Minibinder design against Streptomyces immunity protein 8

A tryptophan on a helix, with leucine, methionine, alanine and isoleucine along the following turns, marks this site on immunity protein 8 of a Streptomyces polymorphic toxin system. Every structure here is predicted, and every verdict on binding is computed from those models rather than measured.

Target sequence: MEKVTVPAGLKSALSEKFGGVGDPEFLLSEISLAGDTENLTLSMHVTVALGSERREKWLLRLELSGGDAEAALPHAPAETYNWLALMVQANVIEWWHTRNTAPNIPEPPRRIG

Starting binder, 71 residues: SKLSEASKEIMRKYYRYLKLLEERGFAENVEYVEEDDKVGAKAKIKNISKEELKELQREFEERERRRAARQ

Predicted structure:
């Protein structure tokens, strides 16, 4: 799997969606892309803040294929990064609520801390 | 764990985007569920050109602005 540079615009869009107060609050870190122009894996650590004292850290991998992969690349219009960030946010929420898979998360995420 | 109202609004926003795609022929089998113990949104996304996606994003943002103004 080849490492792909994460576009600054995608990082910014993700930070905007995940940088606010929530219940639970999700904080992203260690964001990386790997794969090719037709199939990308977006990997990240998600820290879940559960009240004032408890945090969990999870490893999530989202699979992007076809048009989704194309939208994550450096040449994509800035508007597509906003859509991708919304899609990622929806997948994280669904995963957390179900503690299982989501449409773009084909395997259950693993807790790492 | 209980889904917050903020999270529900995010899921509903995503569902509205999927419905726009379906309306324009770029998605099918759009499904949404929201209950106390489960939430999910999914669709089969068809091929969308970069130019079409750009226009869809613009239309979606305009709809969201109009929706917010009515509430």
């Amino acid at each position: 799997m080849e490492k792909v540079t994460v576009p600054a615009g995608l990082k910014s869009a993700l930070s905007e969606k995940f940088g606010g107060v929530g219940d639970p609050e999700f904080l992203l870190s260690e964001i990386s892309l790997a794969g090719d122009t037709e199939n990308l894996t977006l990997s990240m650590h998600v820290t879940v803040a559960l009240g004032s004292e408890r945090r969990e850290k999870w490893l999530l991998r989202l699979e992007l294929s076809g048009g989704d992969a194309e939208a994550a690349l450096p040449h994509a219009p800035a508007e597509t990064y906003n859509w991708l960030a919304l899609m990622v946010q929806a997948n994280v929420i669904e995963w957390w609520h179900t503690r299982n898979t989501a449409p773009n998360i084909p395997e259950p995420p693993r807790r790492i801390g | 764990s209980k889904l917050s109202e903020a999270s529900k609004e995010i899921m509903r926003k995503y569902y509205r985007y999927l419905k726009l795609l379906e309306e324009r022929g770029f998605a099918e089998n759009v499904e949404y569920v929201e209950e106390d113990d489960k939430v999910g949104a999914k669709a089969k996304i068809k091929n969308i050109s970069k130019e079409e996606l750009k226009e869809l994003q613009r239309e979606f943002e305009e709809r969201e602005r109009r929706r917010a103004a009515r509430q």

The binder's first helix lies along the target from that tryptophan, Trp83, to Ile93. Its second strand runs past target Glu94 and His97, and its second helix meets target Glu70, Glu79, Thr80 and Trp83. Each mutant is compared with the parent, meaning the best design so far, and replacements carry forward only when a mutant becomes the parent.

The mutant with Y14E and G40Y comes out behind in the prediction. Binder Tyr14 rests against target Leu86, Met87 and Ala90, while binder Gly40 just brushes target Glu94. The mutant cannot be placed reliably, so its contacts are unknown. A carboxylate on that nonpolar patch is a plausible cost, as is a bulky ring in place of glycine.

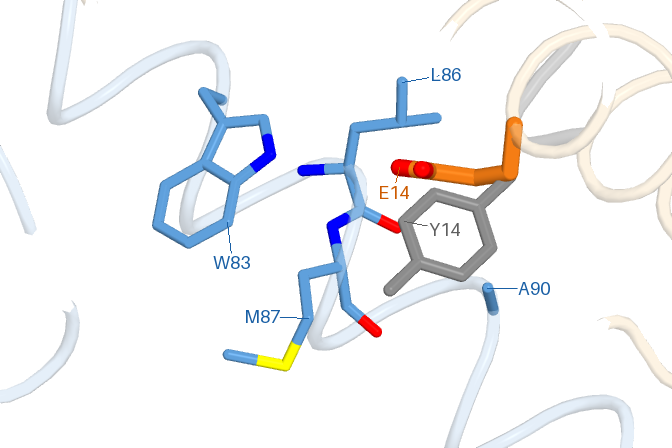
Y14E laid onto the parent's pose near target Trp83, Leu86, Met87 and Ala90, with the old side chain gray, the new one orange and target residues blue. Throughout, dashed lines are the polar contacts of just the one model drawn; a bond that most other predictions lack is treated as absent in the text.

Together, L3T and V39K are predicted to destabilize the complex. Binder Leu3, in the opening loop, and Val39, on the second strand, both lean on target His97. No dependable model of the mutant complex emerges, but more polar side chains may cover the histidine ring less well.

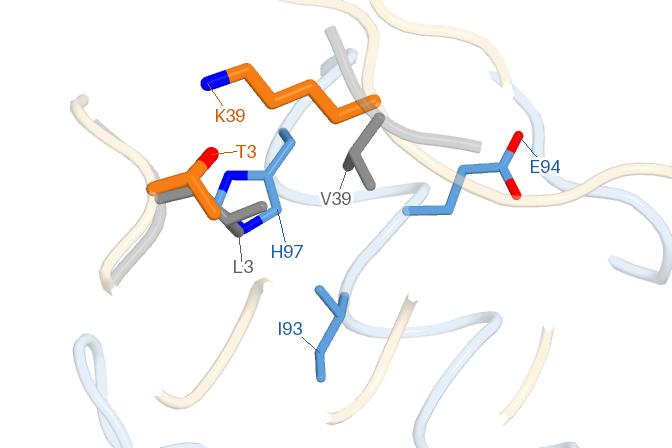
L3T and V39K beside target Ile93, Glu94 and His97.

For I10N with Y17L, the predicted effect is negative. On the binder's first helix, Ile10 contacts target Gln89 and Ile93, and Tyr17 contacts target Trp83. The mutant's position is uncertain. Asparagine is probably a poor partner for isoleucine, and leucine may not reach the tryptophan as tyrosine does.

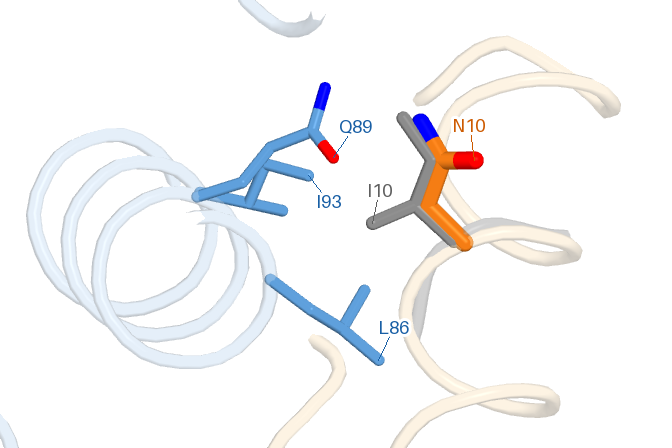
I10N overlaid on the parent's pose, with target Leu86, Gln89 and Ile93.

Pairing V39K with Q57L puts the mutant behind in the prediction. Binder Gln57, on the second helix, lies against target Glu79 and Trp83, and binder Val39 against target His97. With no trustworthy placement for the mutant, the leucine's effect cannot be separated from the lysine's.

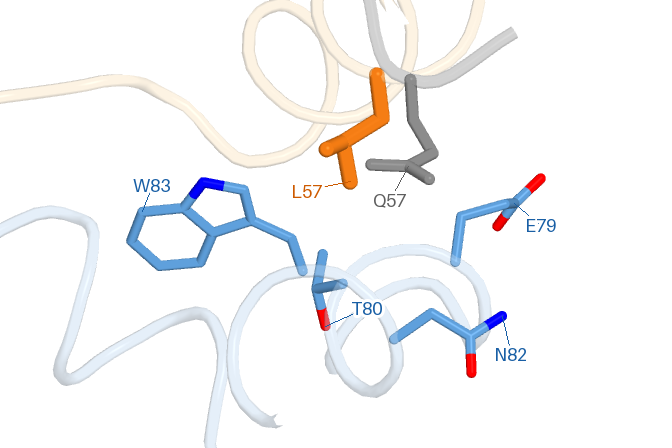
Q57L among target Glu79, Thr80, Asn82 and Trp83.

K46L and Q57Y are predicted to stabilize the complex greatly, and this mutant becomes the parent. Binder Tyr57 keeps the glutamine's contacts with target Glu79 and Trp83 and also reaches Asn82. A broad ring with a hydroxyl plausibly suits this mix of aromatic and polar neighbors. In a binder loop, Leu46 grazes target Gly67, where lysine had no consistent contact. The contacts point toward the tyrosine, but either replacement could contribute.

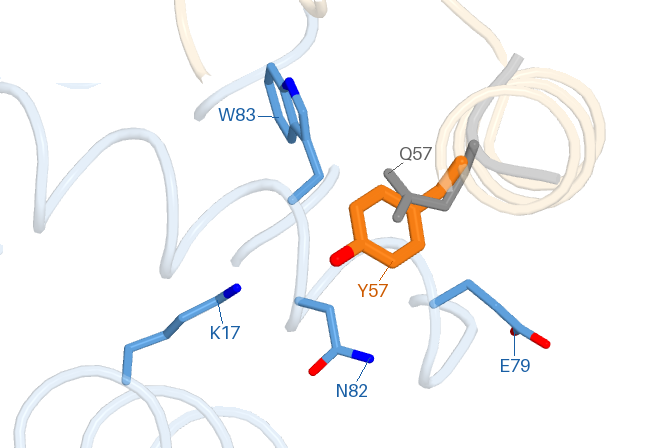
Q57Y with target Lys17, Glu79, Asn82 and Trp83.

With S4H and Y17F, the design falls far behind in the prediction. Binder Ser4 only skims target Asp23, while binder Tyr17 sits on target Trp83. Phenylalanine keeps the ring and drops only the hydroxyl, so these contacts do not explain so large a loss, and the mutant has no reliable pose to inspect.

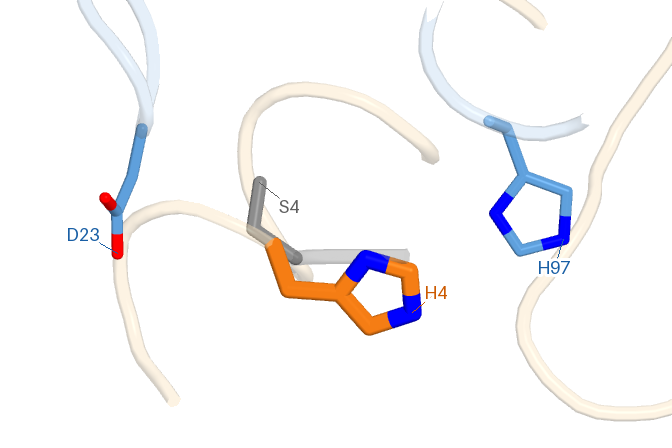
S4H superimposed on the parent's pose, near target Asp23 and His97.

The predicted effect of L3H with G40D is strongly negative. The binder adopts a different pose: its residue 3 leaves target His97 for Pro77, and its residue 40, formerly near target Glu94, now holds a negative charge close to target Glu79. Losing the leucine and putting an acid beside Glu94 may both disfavor the original arrangement.

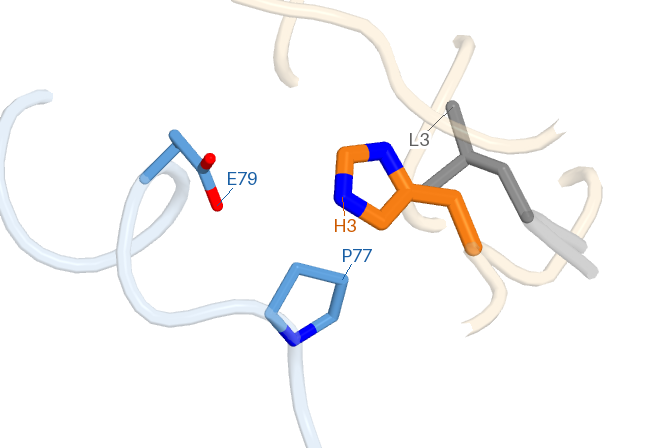
L3H near target Pro77 and Glu79, with the parent laid onto the mutant's pose.

K38L plus I45Q is predicted to destabilize the complex severely. Both positions lie on the binder's second strand, with Lys38 lightly touching target His97 and Ile45 lightly touching target Gly67 and Asp68. The mutant's placement is unresolved, and such marginal contacts leave the result unexplained.

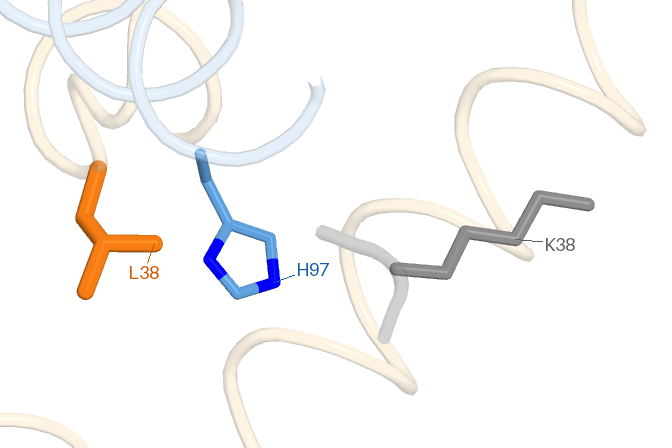
K38L laid onto the parent's pose beside target His97.

A mutant carrying I45R and F60V comes out far behind in the prediction. Binder Ile45 is at the edge of target Gly67 and Asp68, and binder Phe60, on the second helix, just reaches target Leu86. No convincing pose is found. These hydrophobic residues might support the binder's own fold, though the interface contacts cannot show that.

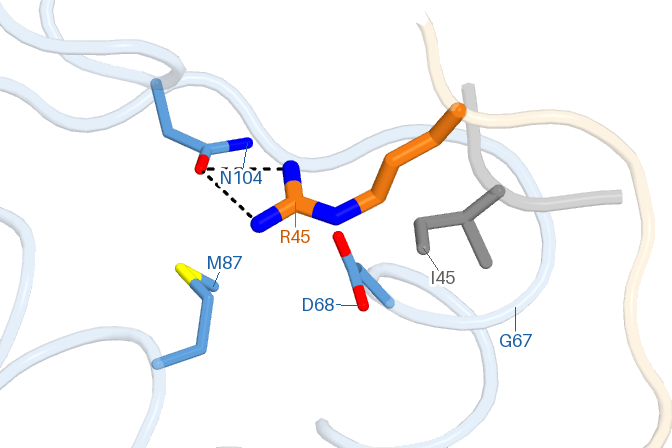
I45R with target Gly67, Asp68, Met87 and Asn104.

K50H with K54L comes out ahead in the prediction, and both replacements on the second helix carry forward. Binder Lys50 lay against target His75 and Pro77. His50 adds packing with target Glu70 and Ala76, and hydrogen bonds to the Glu70 side chain and the backbones of Glu70 and His75. Binder Leu54 keeps the lysine's contacts with target Pro77 and Glu79. Compact side chains may fit this proline-bearing loop better than flexible lysines. Elsewhere, binder Leu46 gains a backbone hydrogen bond with target Gly67, binder Ile48 and Leu53 gain packing, and binder Asp36 loses its backbone hydrogen bond to target His97.

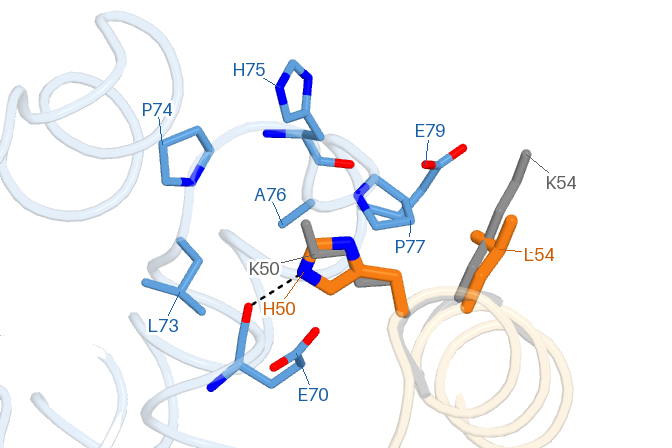
K50H and K54L alongside target Glu70, His75, Ala76, Pro77 and Glu79.

For Y17R and N47H, the predicted effect is positive, making this the new parent. Where binder Tyr17 simply rested on target Trp83, Arg17 lies along Trp83 and Leu86 and hydrogen bonds to the Trp83 backbone. Arginine offers both a long stem for packing and a tip that donates hydrogen bonds, which may explain the gain. Binder residue 47 stays in glancing contact with target Gly66 and Gly67, and its share is unknown. Binder Leu53 also gains target Trp83, while binder His50 loses its contacts with target His75 and its bond to the Glu70 side chain.

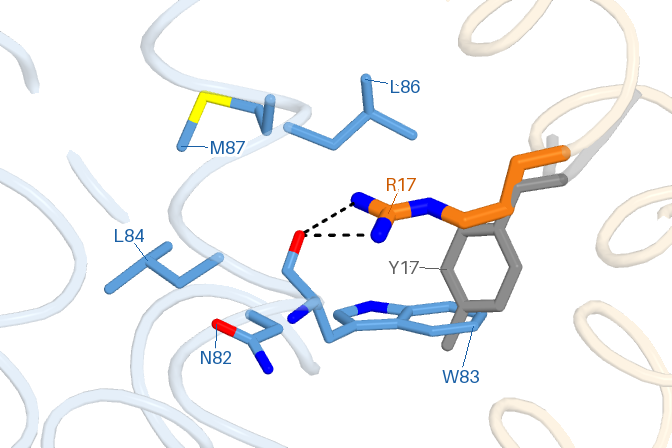
Y17R with target Asn82, Trp83, Leu84, Leu86 and Met87.

Introducing Y14M and R17M is predicted to destabilize the complex markedly. Both methionines keep their predecessors' packing partners, but the hydrogen bond to the target Trp83 backbone disappears, and binder Lys13 comes close to the like charge of target Lys17. The missing bond, the repulsion and the loss of a flat ring at binder position 14 could each matter.

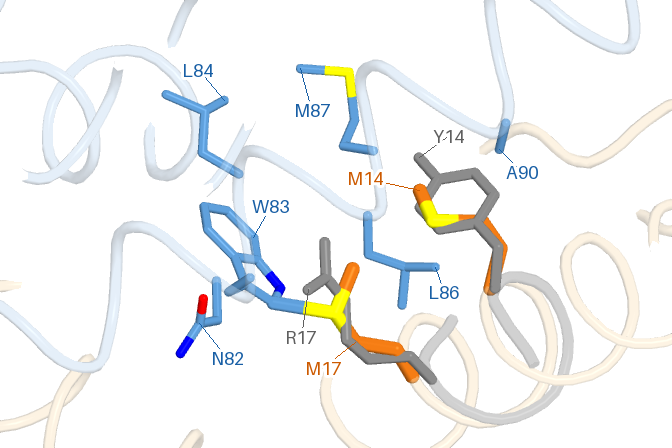
Y14M and R17M facing target Trp83, Leu86, Met87 and Ala90.

R17Y combined with H50I has a large negative predicted effect. Binder Tyr17 still touches target Trp83, but lacks the backbone bond and the contact with target Leu86. Binder residue 50 shifts from target Ala76 and Pro77 to Glu70 and Ala71. Binder Tyr14, Leu21 and Lys42 also lose packing, on target Leu86, Trp83 and Pro103 respectively, which suggests a wider loosening.

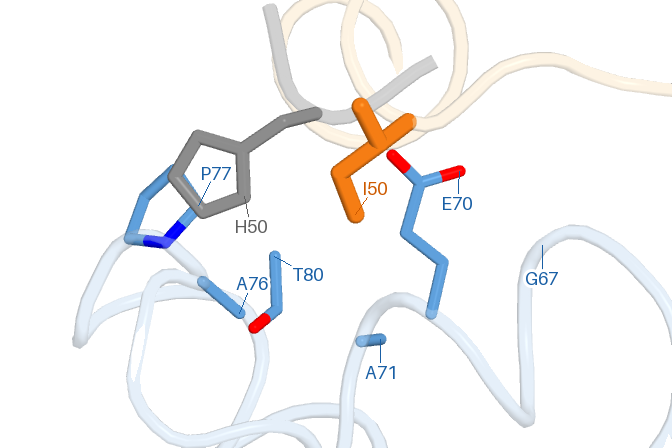
H50I among target Glu70, Ala71, Ala76, Pro77 and Thr80.

M11Y and H47N leave the mutant far behind in the prediction. On the binder's first helix, Tyr11 retains the methionine's packing against target Ala90 and Ile93, and adds hydrogen bonds to the backbone of Ala90 and to both backbone and side chain of Glu94. Binder Asn47 brushes target Gly66 and Gly67 as histidine did. The contacts do not account for the loss, and they show that added hydrogen bonds need not mean better predicted binding.

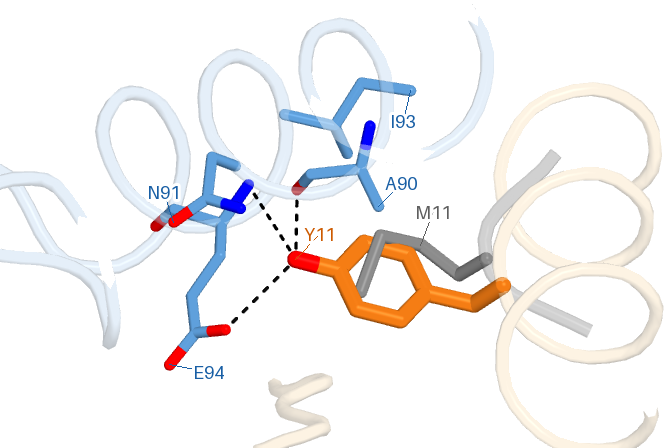
M11Y next to target Ala90, Asn91, Ile93 and Glu94.

The replacements D36R and I48R are predicted to destabilize the complex greatly. Both sit in binder loops, Asp36 at the fringe of target His97 and Ile48 against target Gly67. The mutant cannot be positioned with confidence. Glycine lets a neighbor pack close to the backbone, a fit that a long, charged arginine may spoil.

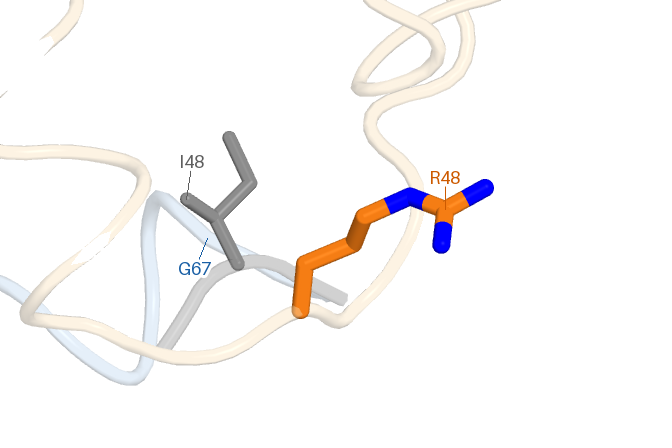
I48R overlaid on the parent's pose at target Gly67.

V39K with G40R comes out behind in the prediction. Binder Arg40 packs against target Glu94 and forms a salt bridge that glycine could not, but binder Lys39 gives up target His97 and only grazes Glu94. Binder Tyr57 also loses target Asn82. The new charge pair apparently does not repay the lost packing.

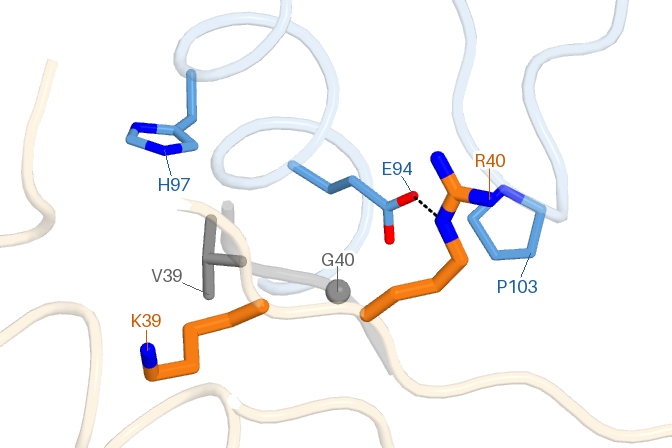
G40R and V39K near target Glu94, His97 and Pro103.

The predicted effect of R17Y with Y57Q, which restores the starting residues at both positions, is strongly negative. Binder residue 17 loses target Leu86 and the bond to the Trp83 backbone. Binder Gln57 hydrogen bonds to target Trp83 but no longer reaches Asn82. Binder Leu56 also comes off Trp83, and binder Arg58 loses its salt bridge with target Glu79. This supports Arg17 and Tyr57 as a pair without separating their contributions.

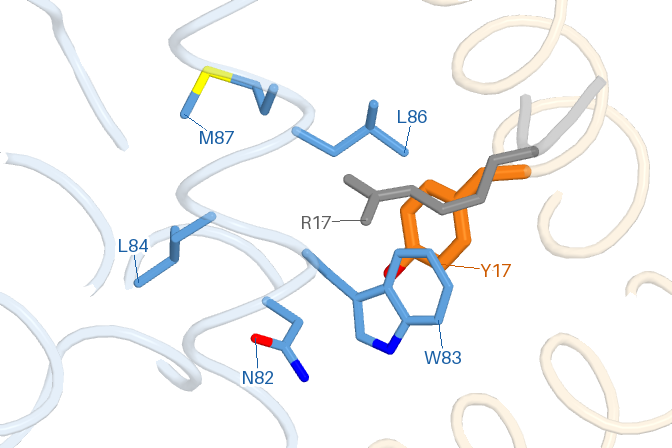
R17Y beside target Asn82, Trp83, Leu84, Leu86 and Met87.

The best design overall carries Y17R, K46L, N47H, K50H, K54L and Q57Y. It comes out far ahead of the start in the prediction, and its interface is modelled with confidence.

Final sequence: SKLSEASKEIMRKYYRRLKLLEERGFAENVEYVEEDDKVGAKAKILHISHEELLELYREFEERERRRAARQ

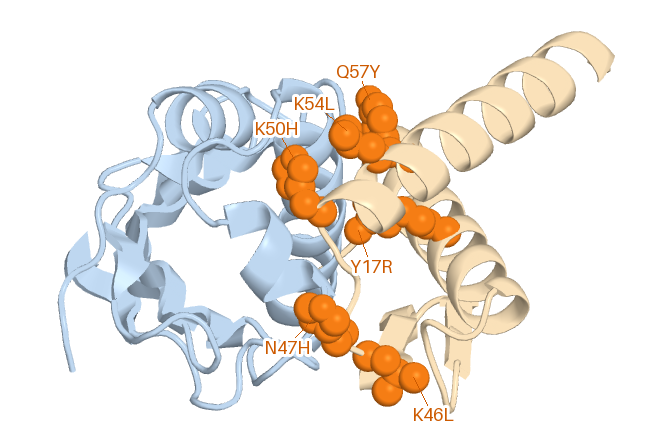
The whole final complex, with the target pale blue, the binder pale orange and side chains that differ from the start as orange spheres.

The predictions favor a binder that surrounds target Trp83 from both helices, here with Arg17, Leu21, Leu53, Leu56 and Tyr57. Because replacements come in pairs, preferences at single positions are inferences. Binder position 17 appears to want a long side chain that both packs and bonds to the target backbone, and position 57 an aromatic one that spans target Glu79, Asn82 and Trp83. Binder His50 and Leu54 suit the target loop around Pro77, while the binder loop holding Leu46, His47 and Ile48 fits against target Gly67.

Along the rest of the site, the predictions favor keeping binder Ile10, Met11 and Tyr14 over the largely nonpolar target surface from Leu86 to Ile93, hydrophobic Leu3 and Val39 on target His97, and glycine at binder position 40. They disfavor mutants that trade these packing residues for charged or small polar ones, and a new salt bridge or hydrogen bond to target Glu94 is not reason enough to accept a larger side chain.